# Antibody Recognition of the FAD Assembly Factor SdhE: A Mutational Case Study

The target is the FAD assembly factor SdhE from Alphaproteobacteria.

Target sequence: MTDDLTVMRKKLLFRAEHRGFKEADIVIGGFVRSRLEVLDREGLDALELLLSAPDQELYAWIMEREAVPAERDASLIADIRRFVAAGGAKQL

Starting design, an antibody Fv with heavy (VH) and light (VL) chains, each numbered sequentially: VH: EVQLQQSGAELVKPGASVKLSCKASGYTFTSYEMHWVKQRPGQGLEWIGLIYPQSGGAYYNEKFKTRATLTVDKSSSTAYMQLSSLTSEDSAVYYCARPNLVRGGHGMDVWGTGTTVTVSS VL: QIVLTQSPALMAASPGEKVTITCSVSSSIYNFSLHWYQQKSETSPKPWIYGTSNLASGVPIRFSGSGSGTSYSLTISSLEAEDAATYYCQQDWGTQFTFGGGTKLEIK

Co-folded model of the target and the binder:
Amino acid sequence: MTDDLTVMRKKLLFRAEHRGFKEADIVIGGFVRSRLEVLDREGLDALELLLSAPDQELYAWIMEREAVPAERDASLIADIRRFVAAGGAKQL
Amino acid sequence: EVQLQQSGAELVKPGASVKLSCKASGYTFTSYEMHWVKQRPGQGLEWIGLIYPQSGGAYYNEKFKTRATLTVDKSSSTAYMQLSSLTSEDSAVYYCARPNLVRGGHGMDVWGTGTTVTVSS
Amino acid sequence: QIVLTQSPALMAASPGEKVTITCSVSSSIYNFSLHWYQQKSETSPKPWIYGTSNLASGVPIRFSGSGSGTSYSLTISSLEAEDAATYYCQQDWGTQFTFGGGTKLEIK
Repeated sequence: MTDDLTVMRKKLLFRAEHRGFKEADIVIGGFVRSRLEVLDREGLDALELLLSAPDQELYAWIMEREAVPAERDASLIADIRRFVAAGGAKQL
Repeated sequence: EVQLQQSGAELVKPGASVKLSCKASGYTFTSYEMHWVKQRPGQGLEWIGLIYPQSGGAYYNEKFKTRATLTVDKSSSTAYMQLSSLTSEDSAVYYCARPNLVRGGHGMDVWGTGTTVTVSS
Repeated sequence: QIVLTQSPALMAASPGEKVTITCSVSSSIYNFSLHWYQQKSETSPKPWIYGTSNLASGVPIRFSGSGSGTSYSLTISSLEAEDAATYYCQQDWGTQFTFGGGTKLEIK
């Protein structure tokens, strides 16, 4: 009926857009919305793991206020940093 | 089939500007960022920057930040790169490239046909 | 900025030989962020290996990639004439994308 990727994408978008403060909602939600339709299952799994981080930590990594922990996918955080630097979230 | 068709060769004078185009087809243009890459004759590849077609926002290699401008036209699915204050060091082939986002990694999975720019001294 | 150093810059090998090309990275990166391209004369680069070890579509199984941290390699188990090309590594771990200087592989 509904495939797993469609359900997973909807779940991830909701989590990304409801982070608990406005700046994180805009940045993380904007990035996820921009990538959601083109990520395969492995990309969605990586995104899900990243979104499991506490809001304050994730936002601090994105804003380069704290180093990305070794166990985290810094490549995905670098993507978000570039998205923010380019003003991608402004159009949400 | 995903294709990136680039504009034809340019012969320009030092100090001038050039605007290169990259027309995308076969995919949703606004769903992928577009990268630009420089390759001087007999030399390697150098990343110039990227643009997000949905927003028009761009992010640049520090080296090109003051001379390169990336733009898009969403209605024609076309990305542009303008490079100003040209010198002989800018004589190169310029590629547009689309990332591979299928696995969440970003290797460039589609490359444009390339545009040769020659800056005559 | 993350610097990628490829070795050797130029090499030649005979058909059937095992070939290994290396990419040394100036600081540790995540292996999913290391990619390889093949470029033949007068053509655009082609995606070859992504995320260290995944072959792009149409790449022969004689190619493989491996590595972690600061050391990565592309290996051809048994060289064929069509493999003559320049190979580039590339990283997208940092906010700035960088490429290796390339390894030109010639057939003896």

Every structure and every binding outcome described here is computed; none has been measured.

## 1. Heavy serine 31 to proline, heavy tyrosine 52 to tryptophan, light glutamine 96 to leucine

In the variant with heavy serine 31 to proline, heavy tyrosine 52 to tryptophan and light glutamine 96 to leucine, recognition of the target is predicted to be poorer. The incumbent, here the starting design, is retained.

In the incumbent, heavy Tyr52, in CDR-H2, lies against target Arg82, Phe83 and Ala86, and its side chain hydrogen-bonds to the backbone of Phe83. Heavy Ser31, in CDR-H1, only grazes target Ser34 and Val38, while light Gln96, in CDR-L3, has no lasting contact. The variant gives no reliable model, so its new contacts cannot be described. Tryptophan is bulkier than tyrosine and lacks its hydroxyl, which may unsettle the patch around Phe83, but the three mutations cannot be judged separately.

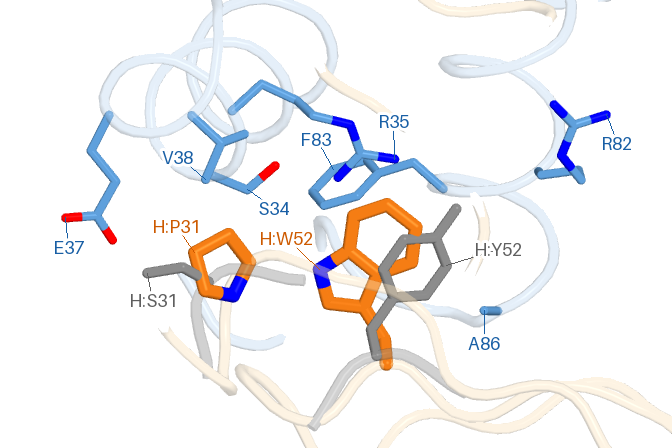
Heavy Tyr52 to Trp and heavy Ser31 to Pro, with the old side chains in gray, the new ones in orange and target residues, including Val38, Arg82, Phe83 and Ala86, in blue. The close-ups each come from a single predicted structure, whose polar contacts are dashed; the discussion ignores those that don't recur across predictions.

## 2. Heavy leucine 50 to proline, heavy tyrosine 52 to aspartate, light phenylalanine 97 to tryptophan

Binding strength for the variant with heavy leucine 50 to proline, heavy tyrosine 52 to aspartate and light phenylalanine 97 to tryptophan seems, by prediction, far lower than for the incumbent, which stays in place.

Heavy Leu50, in CDR-H2, sits at the edge of target Arg82, and light Phe97, in CDR-L3, rests against the same arginine. Heavy Tyr52 makes the contacts already described. Again the variant has no trustworthy model. A plausible reason for the drop is that aspartate, small and charged, cannot replace tyrosine's ring against Phe83 and Ala86. The proline and tryptophan may contribute as well.

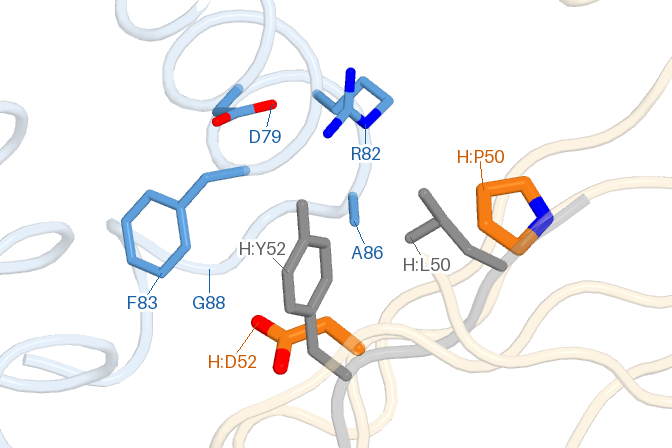
Heavy Tyr52 to Asp and heavy Leu50 to Pro, near target Arg82, Phe83 and Ala86.

## 3. Heavy valine 102 to tyrosine, heavy glycine 104 to tyrosine

As long as heavy valine 102 to tyrosine and heavy glycine 104 to tyrosine are included, the binder is predicted to track the incumbent closely. Neither mutation is carried forward.

Both positions are in CDR-H3. In the incumbent, heavy Val102 shares a backbone-to-backbone hydrogen bond with target Asp40, and heavy Gly104 lies loosely beside Leu39, Asp40 and Gly43. In the variant that hydrogen bond is gone, and Tyr102 makes only light contact with Val38, Leu39 and Asp40. Tyr104 reaches target Ala46 and Leu76, while the neighboring heavy Arg103 loses its salt bridge with Glu42. The new apolar contact from Tyr104 may offset these polar losses.

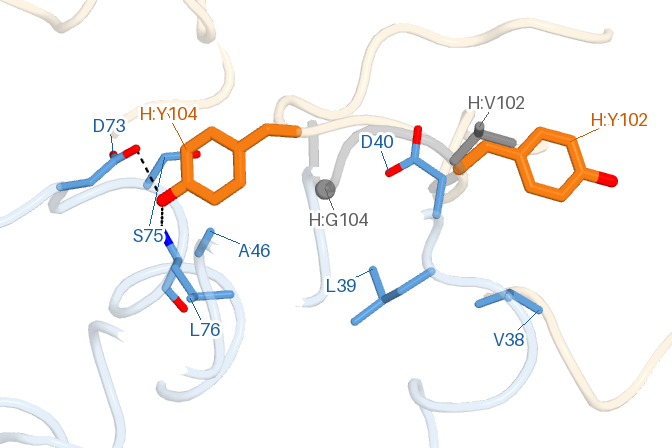
Heavy Gly104 to Tyr and heavy Val102 to Tyr, with target Val38, Leu39, Asp40, Ala46 and Leu76 among the residues drawn.

## 4. Heavy alanine 58 to phenylalanine, heavy leucine 101 to valine, heavy arginine 103 to aspartate

The modeled complex suggests that heavy alanine 58 to phenylalanine, heavy leucine 101 to valine and heavy arginine 103 to aspartate, versus the incumbent, greatly loosen binding to the target. The incumbent is unchanged.

Heavy Arg103, in CDR-H3, forms a salt bridge with target Glu42, lies against Asp40 and hydrogen-bonds to it through its own backbone. Heavy Leu101 contacts Arg35 and Val38, and heavy Ala58, in CDR-H2, skims Ala86. No dependable model exists for the variant. The likeliest contributor is charge: aspartate 103 would place a negative group where the target already presents Asp40 and Glu42. The other two mutations remain possible causes.

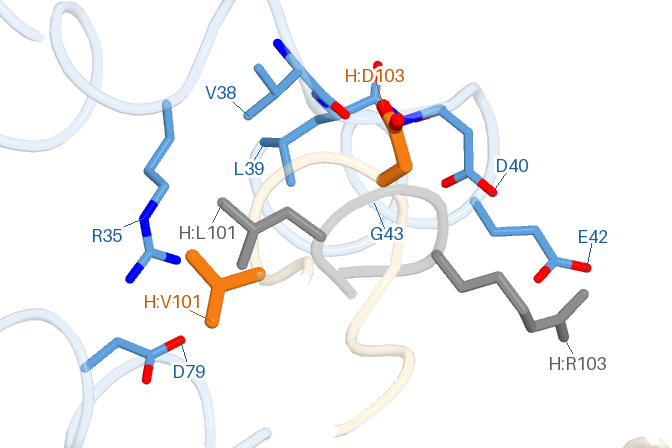
Heavy Arg103 to Asp and heavy Leu101 to Val, with the variant laid onto the earlier design's pose near target Arg35, Val38, Asp40 and Glu42.

## 5. Heavy serine 31 to methionine, heavy tyrosine 52 to leucine, light aspartate 92 to serine

The effect of heavy serine 31 to methionine, heavy tyrosine 52 to leucine and light aspartate 92 to serine on binding is predicted to be strongly favorable. All three are carried forward in a new incumbent.

The antibody shifts on the target. Heavy Leu52 keeps contact with Phe83 and Ala86 but gives up tyrosine's contact with Arg82 and its hydrogen bond to the Phe83 backbone. Heavy Met31 settles against Glu37 and Val38. Light Ser92, in CDR-L3, still only brushes Ala78 and Arg82, as Asp92 did. Elsewhere, heavy Glu33 gains a salt bridge with Arg82, heavy Leu50 now contacts Arg82, and heavy Arg103 pairs with Asp73. Some contacts disappear, including heavy Tyr59 with Arg82 and the backbone hydrogen bonds from heavy Arg103 to Asp40 and from light Gly94 to Arg82. The new charge pairing may outweigh these losses, though the credit cannot be divided among the mutations.

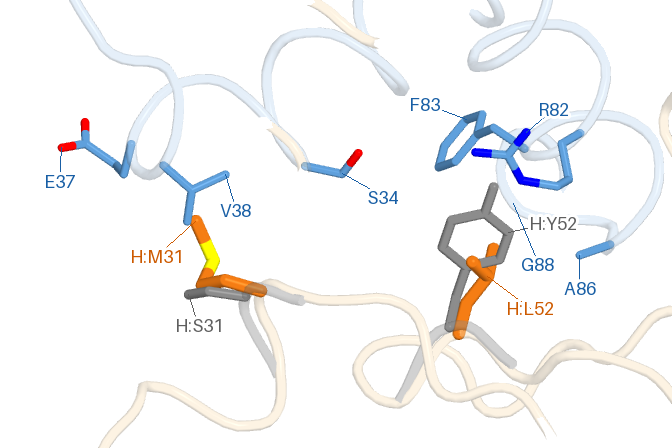
Heavy Tyr52 to Leu and heavy Ser31 to Met, near target Glu37, Val38, Phe83 and Ala86.

## 6. Heavy leucine 52 to isoleucine

With heavy leucine 52 to isoleucine, the binder is expected to bind less tightly, and the incumbent keeps its leucine.

This mutation stands alone, so the result belongs to it. Isoleucine touches the same target residues, Phe83 and Ala86. The differences lie around it: heavy Glu33 loses its salt bridge with Arg82 and heavy Arg103 loses a backbone hydrogen bond to Ser75, while heavy Ala58 and light Gly94 gain backbone hydrogen bonds to Ala86 and Arg82. Leucine and isoleucine are equally apolar and differ in where they branch, so shape, rather than greasiness, is the probable issue.

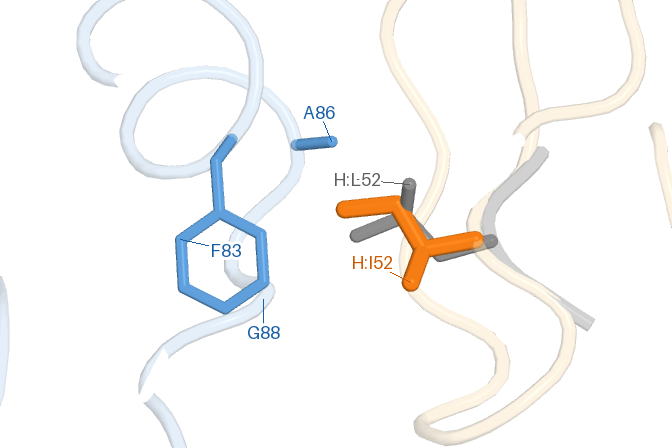
Heavy Leu52 to Ile, beside target Phe83, Ala86 and Gly88.

## 7. Heavy serine 55 to aspartate

In the heavy serine 55 to aspartate variant, recognition of the target is predicted to be much poorer. The incumbent remains.

Heavy Ser55, in CDR-H2, makes no lasting contact in the incumbent. Aspartate comes near target Gly87 and Gly88 without gripping either, and heavy Leu101 loses its contact with Val38 some distance away. These modest changes do not explain so large a drop. The added negative charge is a suspect, since it finds no positive partner here.

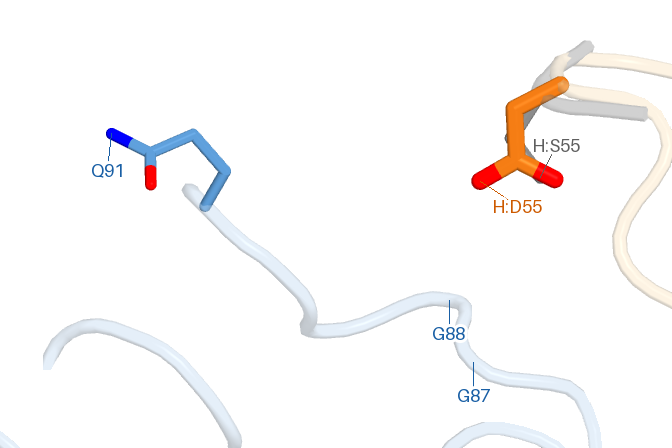
Heavy Ser55 to Asp, with target Gly87, Gly88 and Gln91.

## 8. Heavy methionine 31 to serine

Binding strength for the heavy methionine 31 to serine variant seems, by prediction, higher than for the incumbent. The mutation is carried forward, restoring the original residue at this position.

Met31 lies against target Glu37 and Val38; serine makes only light contact with Ser34, Arg35 and Val38. Heavy Leu101 also loses Val38, and heavy Arg103 its backbone hydrogen bond to Ser75, but heavy Val102 regains the backbone-to-backbone hydrogen bond with Asp40. On balance the contacts do not clearly account for the gain. The comparison does show that the advance made when methionine came in does not depend on methionine.

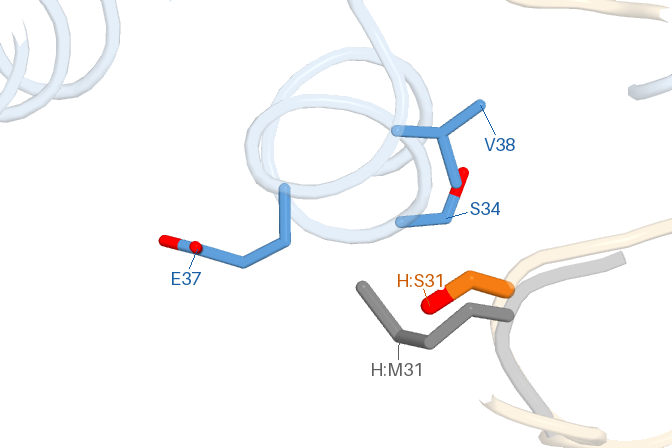
Heavy Met31 to Ser, beside target Ser34, Glu37 and Val38.

## 9. Heavy tyrosine 32 to isoleucine, heavy leucine 101 to isoleucine, heavy arginine 103 to serine

As long as heavy tyrosine 32 to isoleucine, heavy leucine 101 to isoleucine and heavy arginine 103 to serine are included, the binder is predicted to underperform the incumbent by a wide margin. None is adopted.

Heavy Tyr32, in CDR-H1, covers target Val38, a contact isoleucine does not keep. Serine 103 loses arginine's salt bridge with Glu42 and touches nothing lastingly. Isoleucine 101, by contrast, holds Arg35 and adds Val38. Further off, the backbone hydrogen bond between heavy Val102 and Asp40 disappears, as do light Tyr30's contacts with Asp73. Serine has no charge to offer Glu42, which probably contributes, but the mutations are not separated.

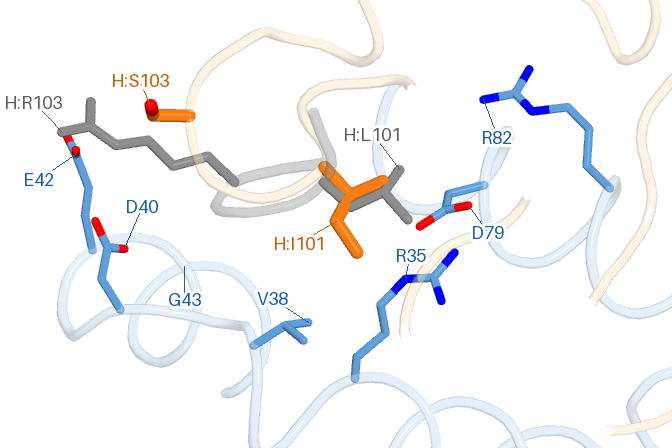
Heavy Leu101 to Ile and heavy Arg103 to Ser, with target Arg35, Val38, Asp40 and Glu42 among the residues drawn.

## 10. Heavy serine 55 to asparagine

The modeled complex suggests that heavy serine 55 to asparagine, versus the incumbent, does not appreciably change binding to the target. Serine is kept.

Asparagine does find partners: its side chain hydrogen-bonds to the backbone of target Gly87 and rests against Leu92, and heavy Ala58 gains a backbone-to-backbone hydrogen bond with Ala86. These additions bring no predicted benefit, and the contacts do not say why. Asparagine is close to aspartate in size but neutral, so the comparison points to charge, not bulk, as the trouble with aspartate here.

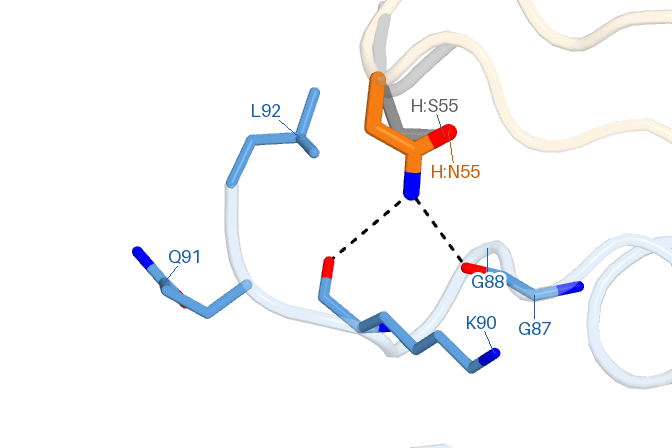
Heavy Ser55 to Asn, near target Gly87, Gly88 and Leu92.

## 11. Heavy glycine 57 to isoleucine

The effect of heavy glycine 57 to isoleucine on binding is predicted to be severely detrimental, and the incumbent stands.

Heavy Gly57, in CDR-H2, just reaches target Ala86. The variant yields no model firm enough to show what isoleucine does. Because this is a single mutation, the loss is its own, and crowding is a reasonable inference: a bulky branched side chain appears where there was none.

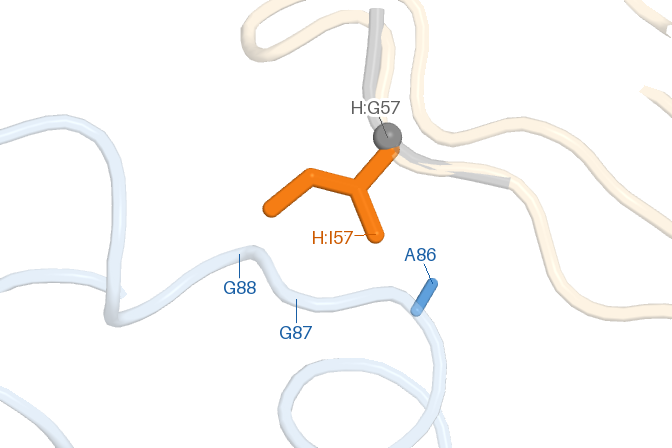
Heavy Gly57 to Ile, with the variant laid onto the earlier design's pose beside target Ala86, Gly87 and Gly88.

## 12. Heavy leucine 101 to glutamate, light tyrosine 30 to asparagine, light phenylalanine 32 to alanine

With heavy leucine 101 to glutamate, light tyrosine 30 to asparagine and light phenylalanine 32 to alanine, the binder is expected to bind less tightly. The incumbent is kept.

Glutamate 101 gains a salt bridge with target Arg35 and a hydrogen bond to it from its own backbone, but it also sits near the like-charged Asp79. In CDR-L1, light Tyr30 hydrogen-bonds to Asp73 and lies against Ala74 and Ser75; asparagine keeps only Ala74. Light residue 32 grazes Ser75 either way, and heavy Ser31 gains contact with Val38. The smaller asparagine's lost contacts may outweigh the new salt bridge, although no mutation is isolated.

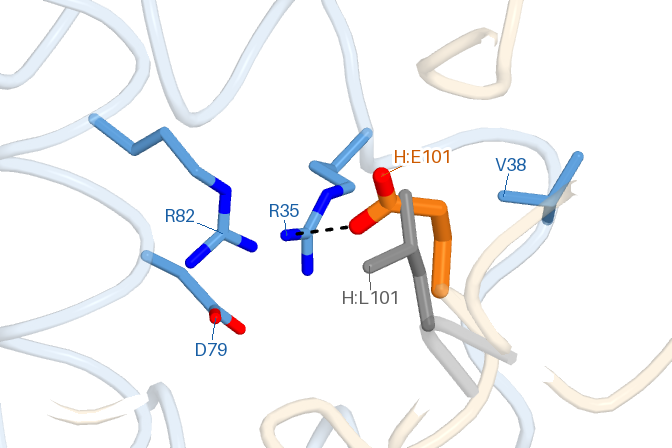
Heavy Leu101 to Glu, near target Arg35, Val38, Asp79 and Arg82.

## 13. Heavy leucine 52 to arginine, heavy glycine 57 to asparagine, heavy tyrosine 59 to asparagine

In the variant with heavy leucine 52 to arginine, heavy glycine 57 to asparagine and heavy tyrosine 59 to asparagine, recognition of the target is predicted to be much poorer. The incumbent is unchanged.

The antibody is modeled in a different place on the target. Arginine 52 forms a salt bridge with Glu66, asparagine 57 hydrogen-bonds to Glu66, and the side chain of asparagine 59 hydrogen-bonds to the backbone of Arg65. Lost are the apolar contacts of Leu52 with Phe83 and Ala86, and of Tyr59 with Ala85 and Ala86. Polar side chains are poor matches for that apolar patch, which may be why the original site is abandoned.

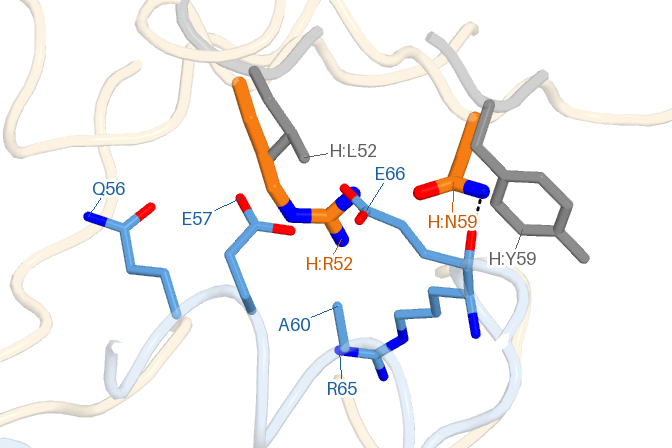
Heavy Leu52 to Arg and heavy Tyr59 to Asn, with the old binder laid onto the new pose near target Arg65 and Glu66.

## 14. Heavy glutamate 33 to glutamine

Binding strength for the heavy glutamate 33 to glutamine variant seems, by prediction, far lower than for the incumbent, which retains glutamate.

Heavy Glu33, in CDR-H1, forms salt bridges with target Arg35 and Arg82. Glutamine is nearly the same size but neutral, so it cannot form them. Although the variant has no dependable model, this single mutation makes lost charge the natural explanation.

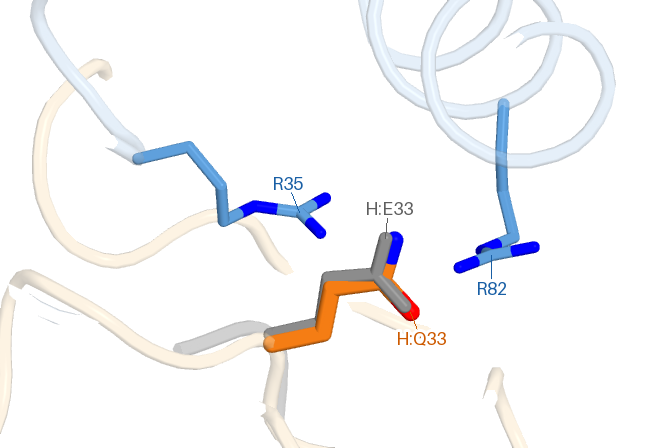
Heavy Glu33 to Gln, with the variant laid onto the earlier design's pose beside target Arg35 and Arg82.

## 15. Heavy leucine 50 to tyrosine, heavy tyrosine 59 to histidine

As long as heavy leucine 50 to tyrosine and heavy tyrosine 59 to histidine are included, the binder is predicted to outbind the incumbent. Both are carried forward.

Leu50 touches target Arg82 alone. Tyrosine keeps that contact, adds Ala86, and hydrogen-bonds through its side chain to the backbone of Arg82. Histidine 59 holds the same residues as tyrosine did, Ala85 and Ala86. Light Thr95, in CDR-L3, also gains contact with Arg82. Tyrosine's larger, partly polar side chain plausibly accounts for some of the gain, but the pair is not separated.

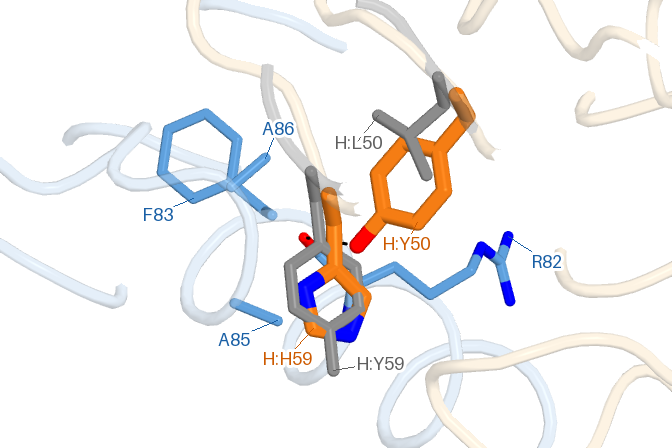
Heavy Leu50 to Tyr and heavy Tyr59 to His, near target Arg82, Phe83, Ala85 and Ala86.

## 16. Heavy tyrosine 50 to leucine, heavy leucine 52 to isoleucine, heavy arginine 103 to glycine

The modeled complex suggests that heavy tyrosine 50 to leucine, heavy leucine 52 to isoleucine and heavy arginine 103 to glycine, versus the incumbent, greatly loosen binding to the target. None is carried forward.

The antibody again moves to another site. Leucine 50 skirts Arg65, isoleucine 52 meets Gln56 and Glu57, and glycine 103 lies loosely near Lys22. The incumbent's salt bridges from heavy Arg103 to Asp40 and Glu42 are lost, along with Tyr50's contacts at Arg82 and Ala86. Glycine offers no charge for the acidic pair, a likely part of the loss, though the three mutations act together.

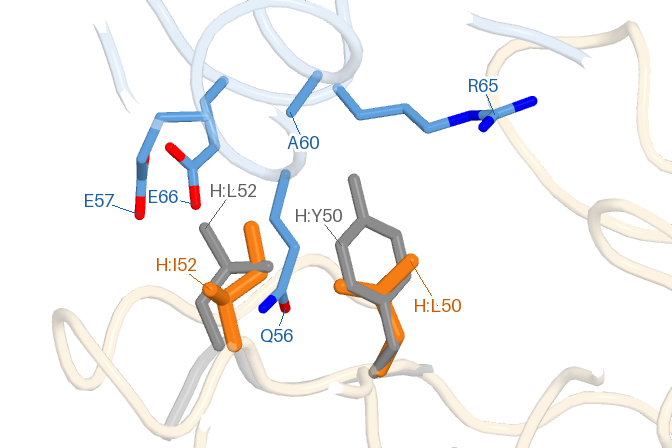
Heavy Leu52 to Ile and heavy Tyr50 to Leu, with the old binder laid onto the new pose near target Gln56, Glu57 and Arg65.

## The best design

The best design carries heavy leucine 50 to tyrosine, heavy tyrosine 52 to leucine, heavy tyrosine 59 to histidine and light aspartate 92 to serine. It is predicted to bind far more tightly than the starting design.

Final design: VH: EVQLQQSGAELVKPGASVKLSCKASGYTFTSYEMHWVKQRPGQGLEWIGYILPQSGGAHYNEKFKTRATLTVDKSSSTAYMQLSSLTSEDSAVYYCARPNLVRGGHGMDVWGTGTTVTVSS VL: QIVLTQSPALMAASPGEKVTITCSVSSSIYNFSLHWYQQKSETSPKPWIYGTSNLASGVPIRFSGSGSGTSYSLTISSLEAEDAATYYCQQSWGTQFTFGGGTKLEIK

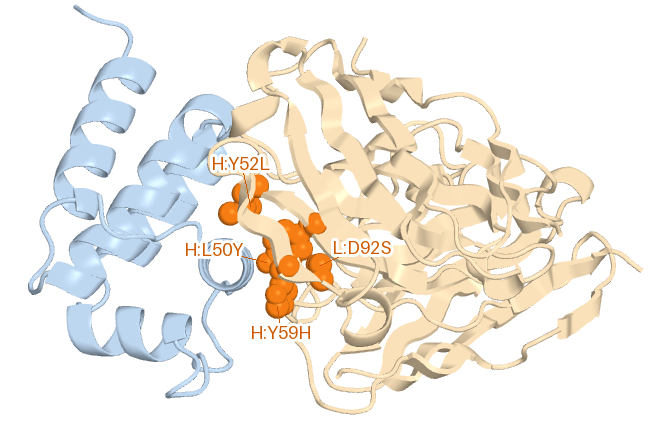
The whole final complex, with the target in pale blue, the binder in pale orange and the side chains that differ from the start as orange spheres.

## What this target wants from a binder

The predictions favor an antibody that answers the target's charges and covers its small apolar patch. Heavy position 33 needs a negative side chain facing Arg35 and Arg82; even neutral glutamine is predicted to cost a great deal. Heavy position 103 appears to need a positive one facing Asp40 and Glu42. Aspartate, serine and glycine there all accompany large predicted losses, though always alongside other mutations.

Against Phe83 and Ala86, heavy position 52 favors leucine. Isoleucine alone is predicted to be worse, and tryptophan, aspartate and arginine appear only in weaker combinations. Tyrosine at heavy 50 and histidine at heavy 59 are favored as a pair, reaching Arg82, Ala85 and Ala86. On the light chain, Tyr30, Trp93, Thr95 and Phe97 complete the modeled interface around Asp73, Ala74 and Arg82, but no mutation tests any of them alone.

The predictions advise against bulk at heavy Gly57 and a negative charge at heavy 55, where serine and asparagine serve equally well. At heavy 31, serine is preferred to methionine. Heavy Leu101 is best left alone, since valine, isoleucine and glutamate all come with predicted losses, again in combinations. A new contact is no guarantee of a gain: asparagine 55 adds contacts without predicted benefit, and arginine 52 forms a salt bridge at a different site in a much weaker design.